Biochemist: The target is a head-tail adaptor protein from an unclassified Tardiphaga, possibly just one domain. The site is a surface of strands and neighbouring loops, and the binder is a nanobody.

Target: MRAGDLTETITIERVSTVLDANRAPVETWVPLATVRAGIVTASTEEFIRGRGAASETSIVFRIRFVDDLTLADRVIYYGEAYNLKDMRELGRARGLDIRVERAGP

Starting nanobody: QVQLVESGGGLVQAGGSLRLSCAASGSDSMIVWTGWYRQAPGKQRELVAAINFLGNINYADSVKGRFTISRDNAKNTVYLQMNSLKPGDTAVYYCNLQAVRGLILSEYWGQGTQVTVSS

The predicted pose of the binder on its target:
């Protein structure tokens, strides 16, 4: 995978938690890494139409292989949060396709 | 990797003030959470105050209005200003830091500093 084919930038985020004095979780999303990405597929029509608060925009990003990404992580793209729904390794650690869907309000 | 150095503890009369400091060194990791916990004898360690990288602050109810957490990013130092101290604030106070480097999120603790509030 050539770097010039990855024209987009995304940020991978993960939840970090501390327990308050009542042992209740206090969570914050932490930027783990900012990586270059190519768009393999995207559906923006549902996003543009604004159908309901939870309208889905689905994007498949192609990135370099990263070892510790989990489906609990999320992607920030142009300031919008997308939930990670699926990951597919390309070859043996050659790259990674990640399917994301826009997070609801 | 990351070393936390705490200072500022000691003995103080009820109603008095102390300022705790915690300096972080030894890494270029991004600090995500930093804060203070305390543990009195026979009790579980509890959060006193924490601040995240966005500046959001969380205080224990028992210290709100009396304690103020702040940080100096240029010095990688977090402070706890403790005013109107009560005997119930007596505990060992621990600095805590969560930091990220790459895709690894790690937690670090200081050695602890004793705060004793006499009546």
């Amino acid at each position: 995978m050539r770097a010039g084919d990855l024209t987009e930038t995304i940020t991978i985020e993960r939840v970090s938690t501390v327990l308050d004095a009542n042992r209740a979780p206090v969570e914050t999303w932490v930027p783990l890494a900012t990586v270059r990405a190519g768009i393999v597929t995207a559906s923006t029509e549902e996003f543009i139409r604004g159908r309901g608060a939870a309208s889905e925009t689905s994007i498949v990003f192609r990135i370099r292989f990263v070892d510790d990404l989990t489906l609990a992580d999320r992607v920030i793209y142009y300031g919008e949060a997308y939930n990670l729904k699926d990951m597919r390794e390309l070859g043996r650690a050659r790259g990674l396709d990640i399917r994301v869907e826009r997070a609801g309000p | 990797q990351v070393q936390l150095v705490e200072s500022g503890g000691g003995l103080v009369q009820a109603g008095g003030s102390l300022r705790l400091s915690c300096a972080a060194s030894g890494s270029d990791s991004m600090i995500v959470w930093t804060g203070w916990y305390r543990q009195a004898p026979g009790k579980q360690r509890e959060l006193v105050a924490a601040i995240n990288f966005l500046g959001n602050i969380n205080y224990a109810d028992s210290v709100k209005g009396r304690f103020t957490i702040s940080r100096d990013n240029a010095k990688n130092t977090v402070y706890l200003q403790m005013n109107s101290l009560k005997p119930g604030d007596t505990a060992v106070y621990y600095c805590n830091l969560q930091a990220v480097r790459g895709l690894i999120l790690s937690e670090y603790w200081g050695q602890g500093t004793q705060v004793t509030v006499s009546s």

Structural biologist: Every structure and binding effect here is computed, not measured. Numbering runs sequentially along each chain, without an antibody scheme. Each round alters the best design so far, initially the starting nanobody.

Biochemist: What does leucine 103 to tyrosine, in CDR3, do?

Structural biologist: It is predicted to improve binding. The starting nanobody has no reliable placement, whereas Tyr103 nestles against target Ile12, Leu32, Ala33, Val66 and Asp68, its backbone hydrogen-bonding to Arg14. Covering this mostly nonpolar patch may help anchor an unsettled design. Tyr103 carries forward.

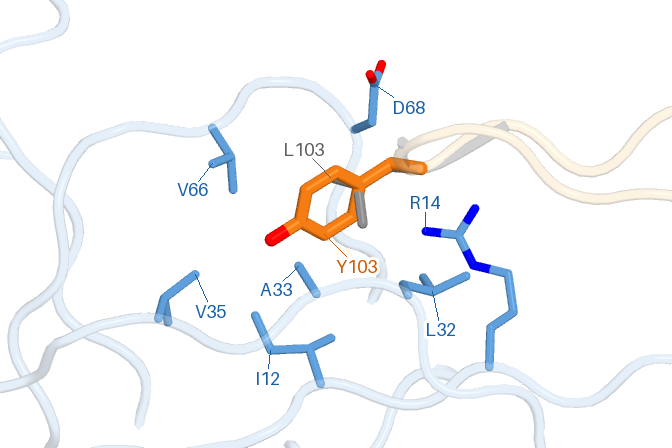
Leucine 103 to tyrosine near Ile12, Leu32 and Val66, with the old side chain gray, the new orange and target residues blue. In every panel, a dashed line is a polar contact in that particular model; the text counts only contacts that most of the models share.

Biochemist: And valine 32 to alanine, phenylalanine 53 to methionine, leucine 54 to valine and glycine 102 to serine?

Structural biologist: The modelled interface deteriorates, and the pose becomes uncertain. Binder Val32 and Phe53 previously rested on target Val30 and Pro31; the other two only grazed the target. Reduced hydrophobic coverage is plausible, but no substitution is isolated.

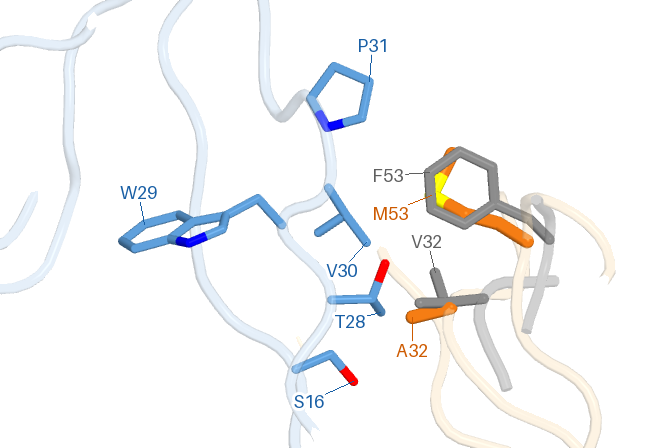
Phenylalanine 53 to methionine and valine 32 to alanine near target Val30 and Pro31.

Biochemist: What about leucine 105 to lysine?

Structural biologist: This is predicted to impair binding severely. Leu105 lay against target Ser16; with lysine, no dependable pose emerges. A positive charge may sit poorly near target Arg14.

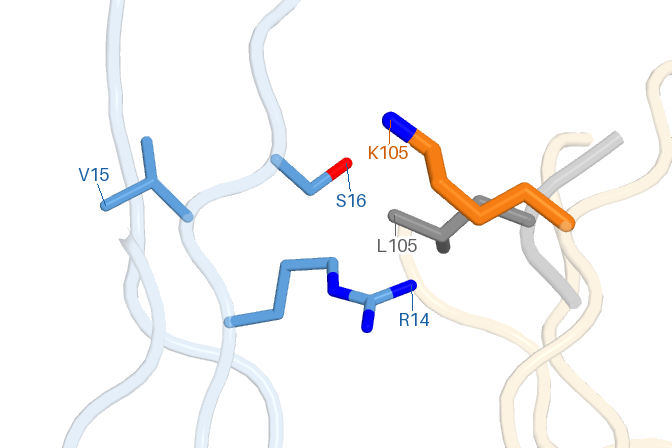
Leucine 105 to lysine near target Arg14 and Ser16.

Biochemist: Valine 100 to tryptophan, also in CDR3?

Structural biologist: The modelled interface deteriorates sharply. Val100 touched target Val30, and the variant has no clear placement. The bulky indole probably does not fit.

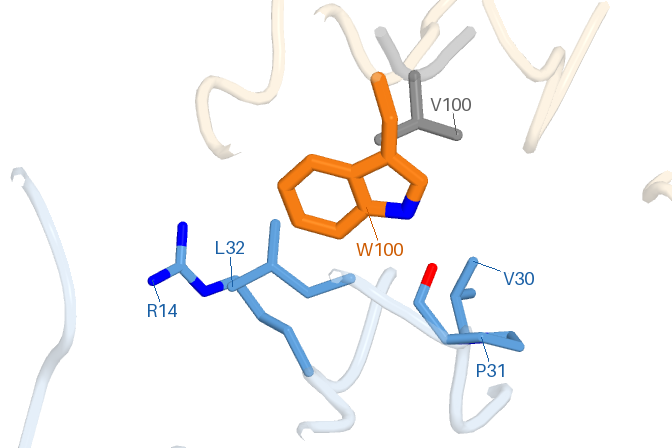
Valine 100 to tryptophan near target Val30 and Leu32.

Biochemist: In CDR1, tryptophan 33 to leucine?

Structural biologist: That is predicted to impair binding greatly, leaving the pose unresolved. Trp33 covered target Ser16, Val18, Val26 and Thr28 and hydrogen-bonded to the Ser16 backbone. Leucine's side chain cannot hydrogen-bond, which may matter.

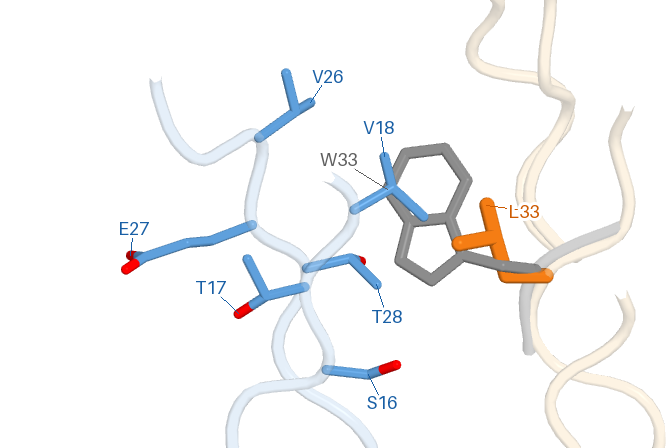
Tryptophan 33 to leucine, overlaid on the earlier pose near target Ser16 and Val18.

Biochemist: And tryptophan 33 to aspartate?

Structural biologist: The modelled interface deteriorates badly, again without a trustworthy pose. Aspartate is polar but normally cannot donate a hydrogen bond as the indole does, and its charge probably suits the target's valines poorly.

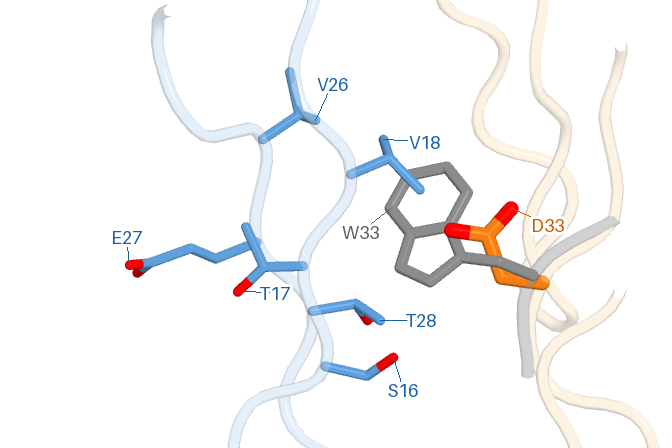
Tryptophan 33 to aspartate, overlaid on the earlier pose near target Ser16, Val18 and Val26.

Biochemist: How about leucine 54 to serine, asparagine 58 to leucine, tyrosine 103 to isoleucine and leucine 105 to glycine?

Structural biologist: Together they are predicted to impair binding heavily. The pose is indeterminate, putting in doubt Tyr103's patch and the contacts of binder Asn58 and Leu105 with target Val26 and Ser16. Blame cannot be apportioned.

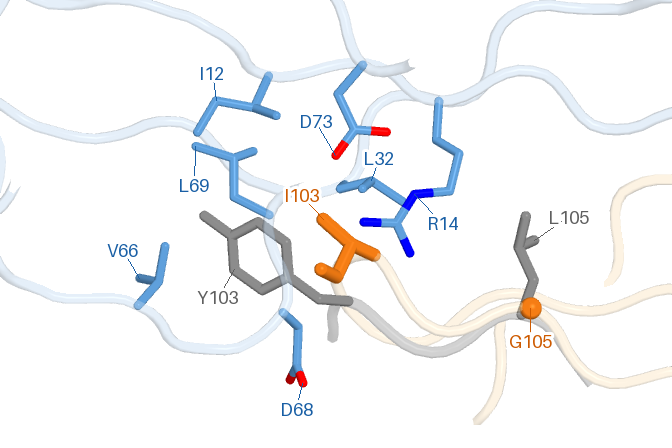
Tyrosine 103 to isoleucine and leucine 105 to glycine, overlaid on the earlier pose near target Arg14 and Leu32.

Biochemist: Tryptophan 33 to glutamine, asparagine 58 to alanine, isoleucine 104 to arginine and leucine 105 to isoleucine?

Structural biologist: The modelled interface improves greatly. Gln33 keeps a side-chain donor and hydrogen-bonds to the backbone of target Leu19 instead of Ser16, while contacting Val18 and Leu19. Binder Asn52 also gains a bond to that backbone. Ala58 meets target Arg23, where asparagine met Val26.

Arg104 forms a salt bridge with target Asp68, whereas isoleucine had no lasting partner. Ile105 trades target Ser16 for Arg14, Val30 and Leu32. Charge pairing, backbone bonds and hydrophobic packing may all contribute, so no substitution takes sole credit. All four join Tyr103 in the best design so far.

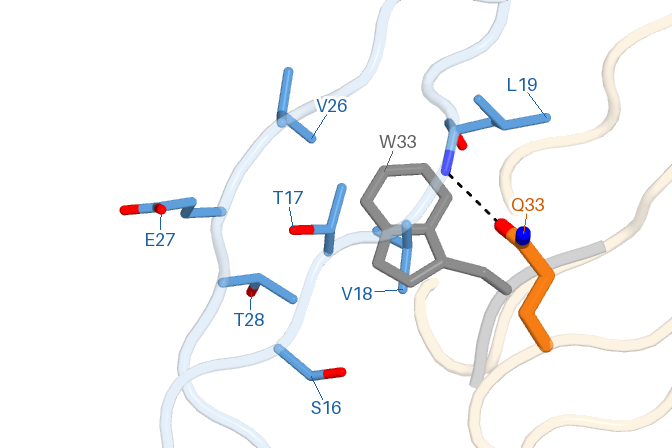
Tryptophan 33 to glutamine near target Ser16, Val18 and Leu19.

Biochemist: What follows from glutamine 33 to isoleucine, alanine 58 to asparagine, tyrosine 103 to leucine and glutamate 107 to aspartate?

Structural biologist: The modelled interface deteriorates markedly. Ile33 still touches target Val18, but both hydrogen bonds to the Leu19 backbone disappear. Asn58 leaves target Arg23 and merely brushes Asp20, Leu103 covers less surface, and position 107 stays unengaged. The missing backbone bonds are a plausible, unproven cause.

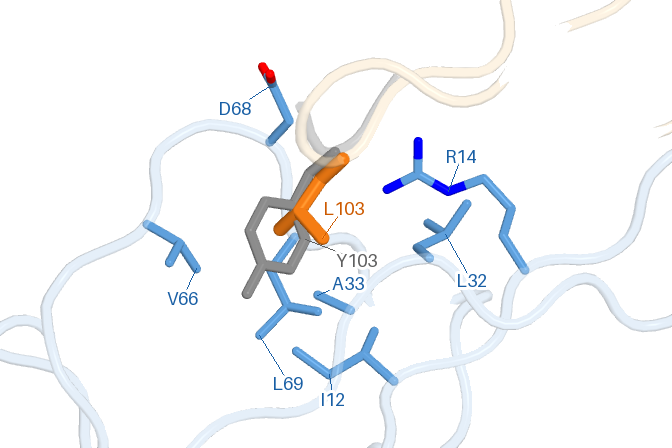
Tyrosine 103 to leucine near target Ile12, Leu32 and Ala33.

Biochemist: Asparagine 52 to arginine, asparagine 56 to glycine, isoleucine 57 to glutamine and tyrosine 103 to phenylalanine?

Structural biologist: This round is predicted to impair binding severely, with no settled pose. Binder Asn52 bonded to target Leu19, and Asn56 touched Asp20. Arginine may be too long to replace that short amide, though the other substitutions could be responsible.

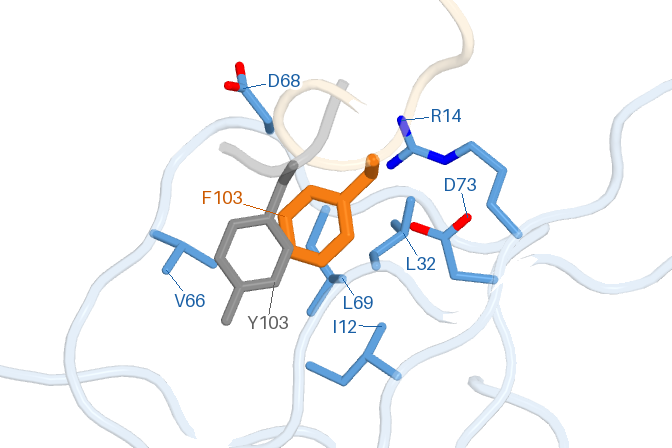
Tyrosine 103 to phenylalanine, overlaid on the earlier pose near target Leu32 and Val66.

Biochemist: Leucine 54 to tyrosine alone, in CDR2?

Structural biologist: The modelled interface deteriorates substantially. Leucine hardly reached target Thr28, while tyrosine hydrogen-bonds to Glu13 and leans on Pro31. But the pose shifts, and binder Gln33 loses its hold on target Val18 and Leu19. The new contacts seem to cost more valuable ones.

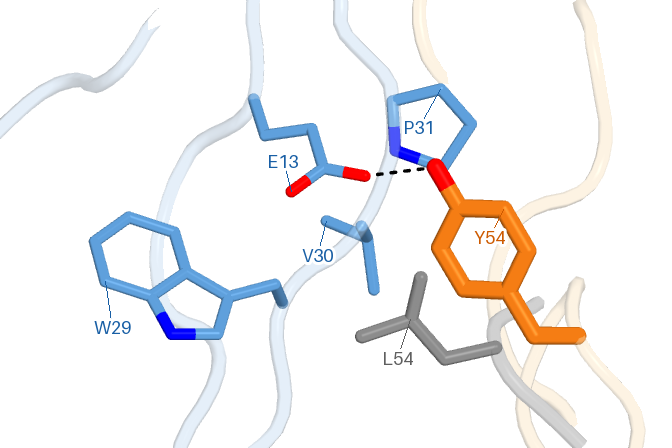
Leucine 54 to tyrosine near target Glu13 and Pro31, with the old binder overlaid on the new pose.

Biochemist: Phenylalanine 53 to methionine, isoleucine 57 to valine, tyrosine 59 to tryptophan and tyrosine 103 to asparagine?

Structural biologist: These are predicted to impair binding greatly, and no convincing pose remains. Binder Phe53 spanned target Thr28, Val30 and Pro31. Losing that ring, or putting polar asparagine on Tyr103's greasy patch, might explain it.

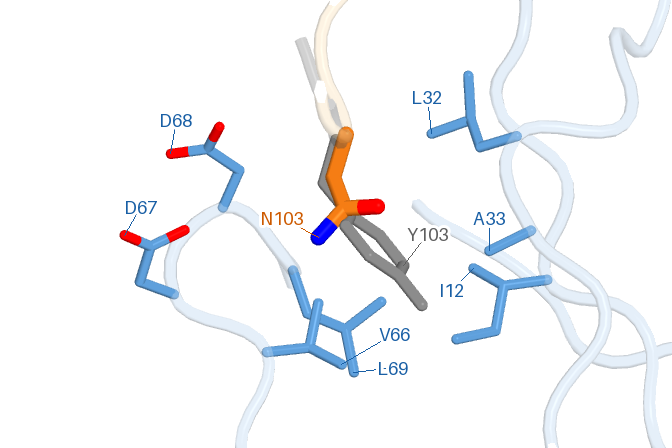
Tyrosine 103 to asparagine near target Ile12, Leu32 and Val66.

Biochemist: And tyrosine 103 to leucine by itself?

Structural biologist: The modelled interface is essentially unchanged, so Tyr103 stays. Leucine gives up target Ile12 and Ala33 but retains Leu32, Val66, Asp68, Leu69 and the backbone bond to Arg14. With the rest of the interface established, the ring appears dispensable. That suggests the other substitutions drove the loss in the earlier round containing Leu103.

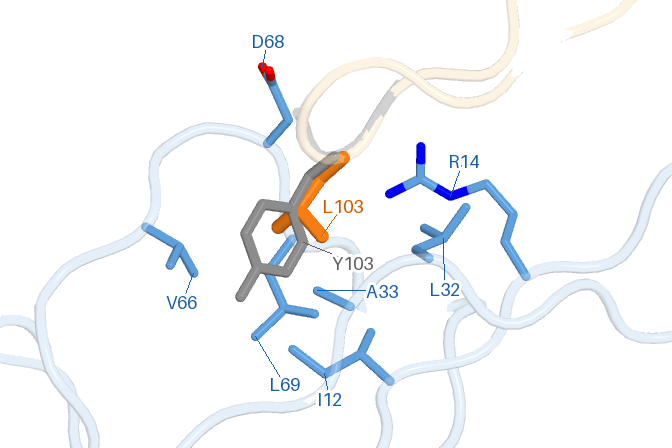
Tyrosine 103 to leucine near target Leu32, Val66 and Leu69.

Biochemist: Asparagine 52 to tryptophan, phenylalanine 53 to histidine, tyrosine 59 to glycine and isoleucine 105 to phenylalanine?

Structural biologist: The modelled interface deteriorates steeply, losing any definite pose. Larger rings at binder positions 52 and 105 could crowd target Val18 and Leu32, and histidine offers a more polar face to Val30. These effects are inseparable here.

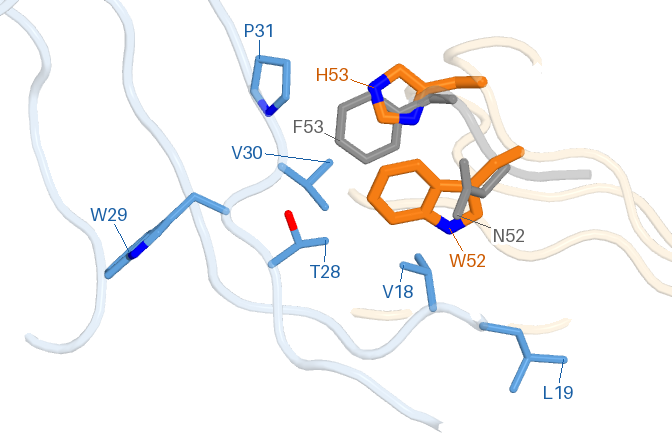
Phenylalanine 53 to histidine and asparagine 52 to tryptophan, overlaid on the earlier pose near target Val18 and Val30.

Biochemist: Alanine 50 to leucine, tyrosine 103 to phenylalanine, arginine 104 to asparagine and isoleucine 105 to methionine?

Structural biologist: The combination is predicted to impair binding considerably, and placement is unreliable. Neutral asparagine cannot reproduce Arg104's salt bridge to target Asp68, and leucine adds bulk where Ala50 skimmed target Leu19. Neither is an established cause.

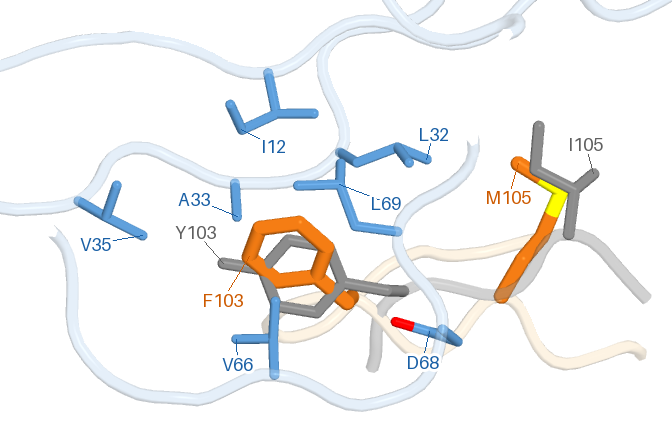
Tyrosine 103 to phenylalanine and isoleucine 105 to methionine near target Leu32 and Val66.

Biochemist: Isoleucine 105 to proline?

Structural biologist: The modelled interface deteriorates dramatically. Proline keeps none of isoleucine's steady contacts with target Arg14, Val30 and Leu32. Binder Gln98 also loses its hydrogen bonds to target Ser16 and Thr17, suggesting that proline's constrained backbone distorts CDR3.

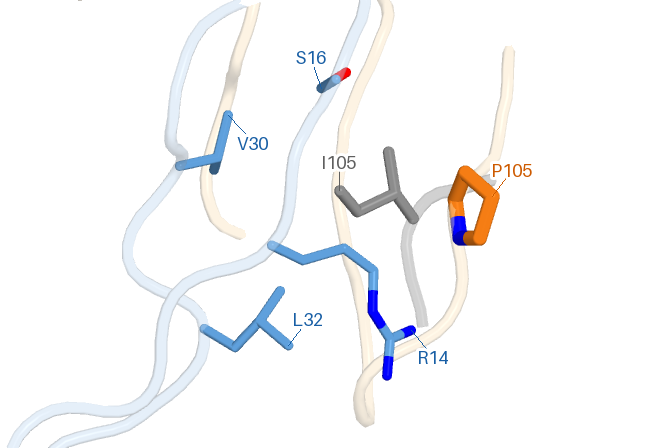
Isoleucine 105 to proline near target Arg14, Val30 and Leu32.

Biochemist: Tyrosine 59 to asparagine, glutamine 98 to alanine, valine 100 to methionine and isoleucine 105 to phenylalanine?

Structural biologist: This set is predicted to impair binding severely, leaving no credible pose. Alanine cannot make Gln98's side-chain hydrogen bonds, and binder Val100 and Ile105, both against target Leu32, become larger. Either change might contribute.

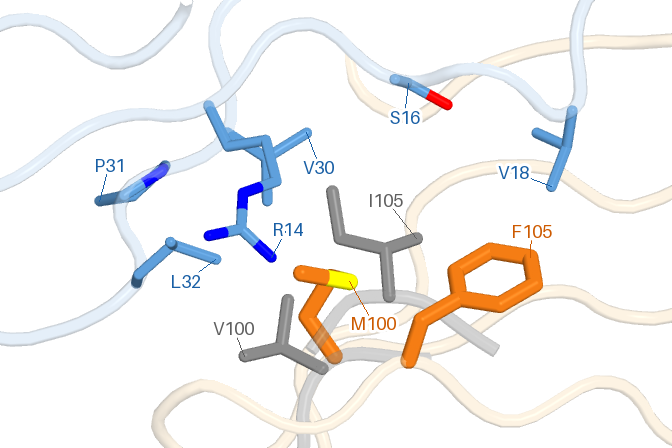
Isoleucine 105 to phenylalanine and valine 100 to methionine near target Val30 and Leu32.

Biochemist: Which design is best overall?

Structural biologist: The one carrying Gln33, Ala58, Tyr103, Arg104 and Ile105. It is predicted to bind far better than the start, with moderate confidence in its interface.

Its sequence: QVQLVESGGGLVQAGGSLRLSCAASGSDSMIVQTGWYRQAPGKQRELVAAINFLGNIAYADSVKGRFTISRDNAKNTVYLQMNSLKPGDTAVYYCNLQAVRGYRISEYWGQGTQVTVSS

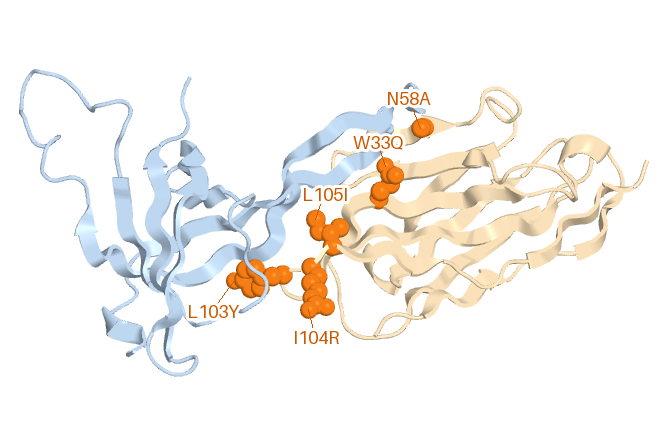
The final complex, target pale blue and binder pale orange, with side chains differing from the start as orange spheres.

Biochemist: So what does this target want?

Structural biologist: The predictions favor hydrophobic coverage flanked by polar anchors. Binder position 103 takes tyrosine or, in this final context, leucine against the target's Leu32 and Val66 patch. Val32, Phe53, Val100 and Ile105 cover the target stretch from Val30 to Leu32.

Amides at binder positions 33, 52 and 98 reach the target backbone at Leu19 and Thr17. Binder Arg104 pairs with target Asp68, and framework Asp61 with target Arg23, beside small Ala58. Most of these roles rest on contacts and grouped substitutions.

The single substitutions argue for avoiding leucine or aspartate at binder position 33, tyrosine at 54, tryptophan at 100, and lysine or proline at 105.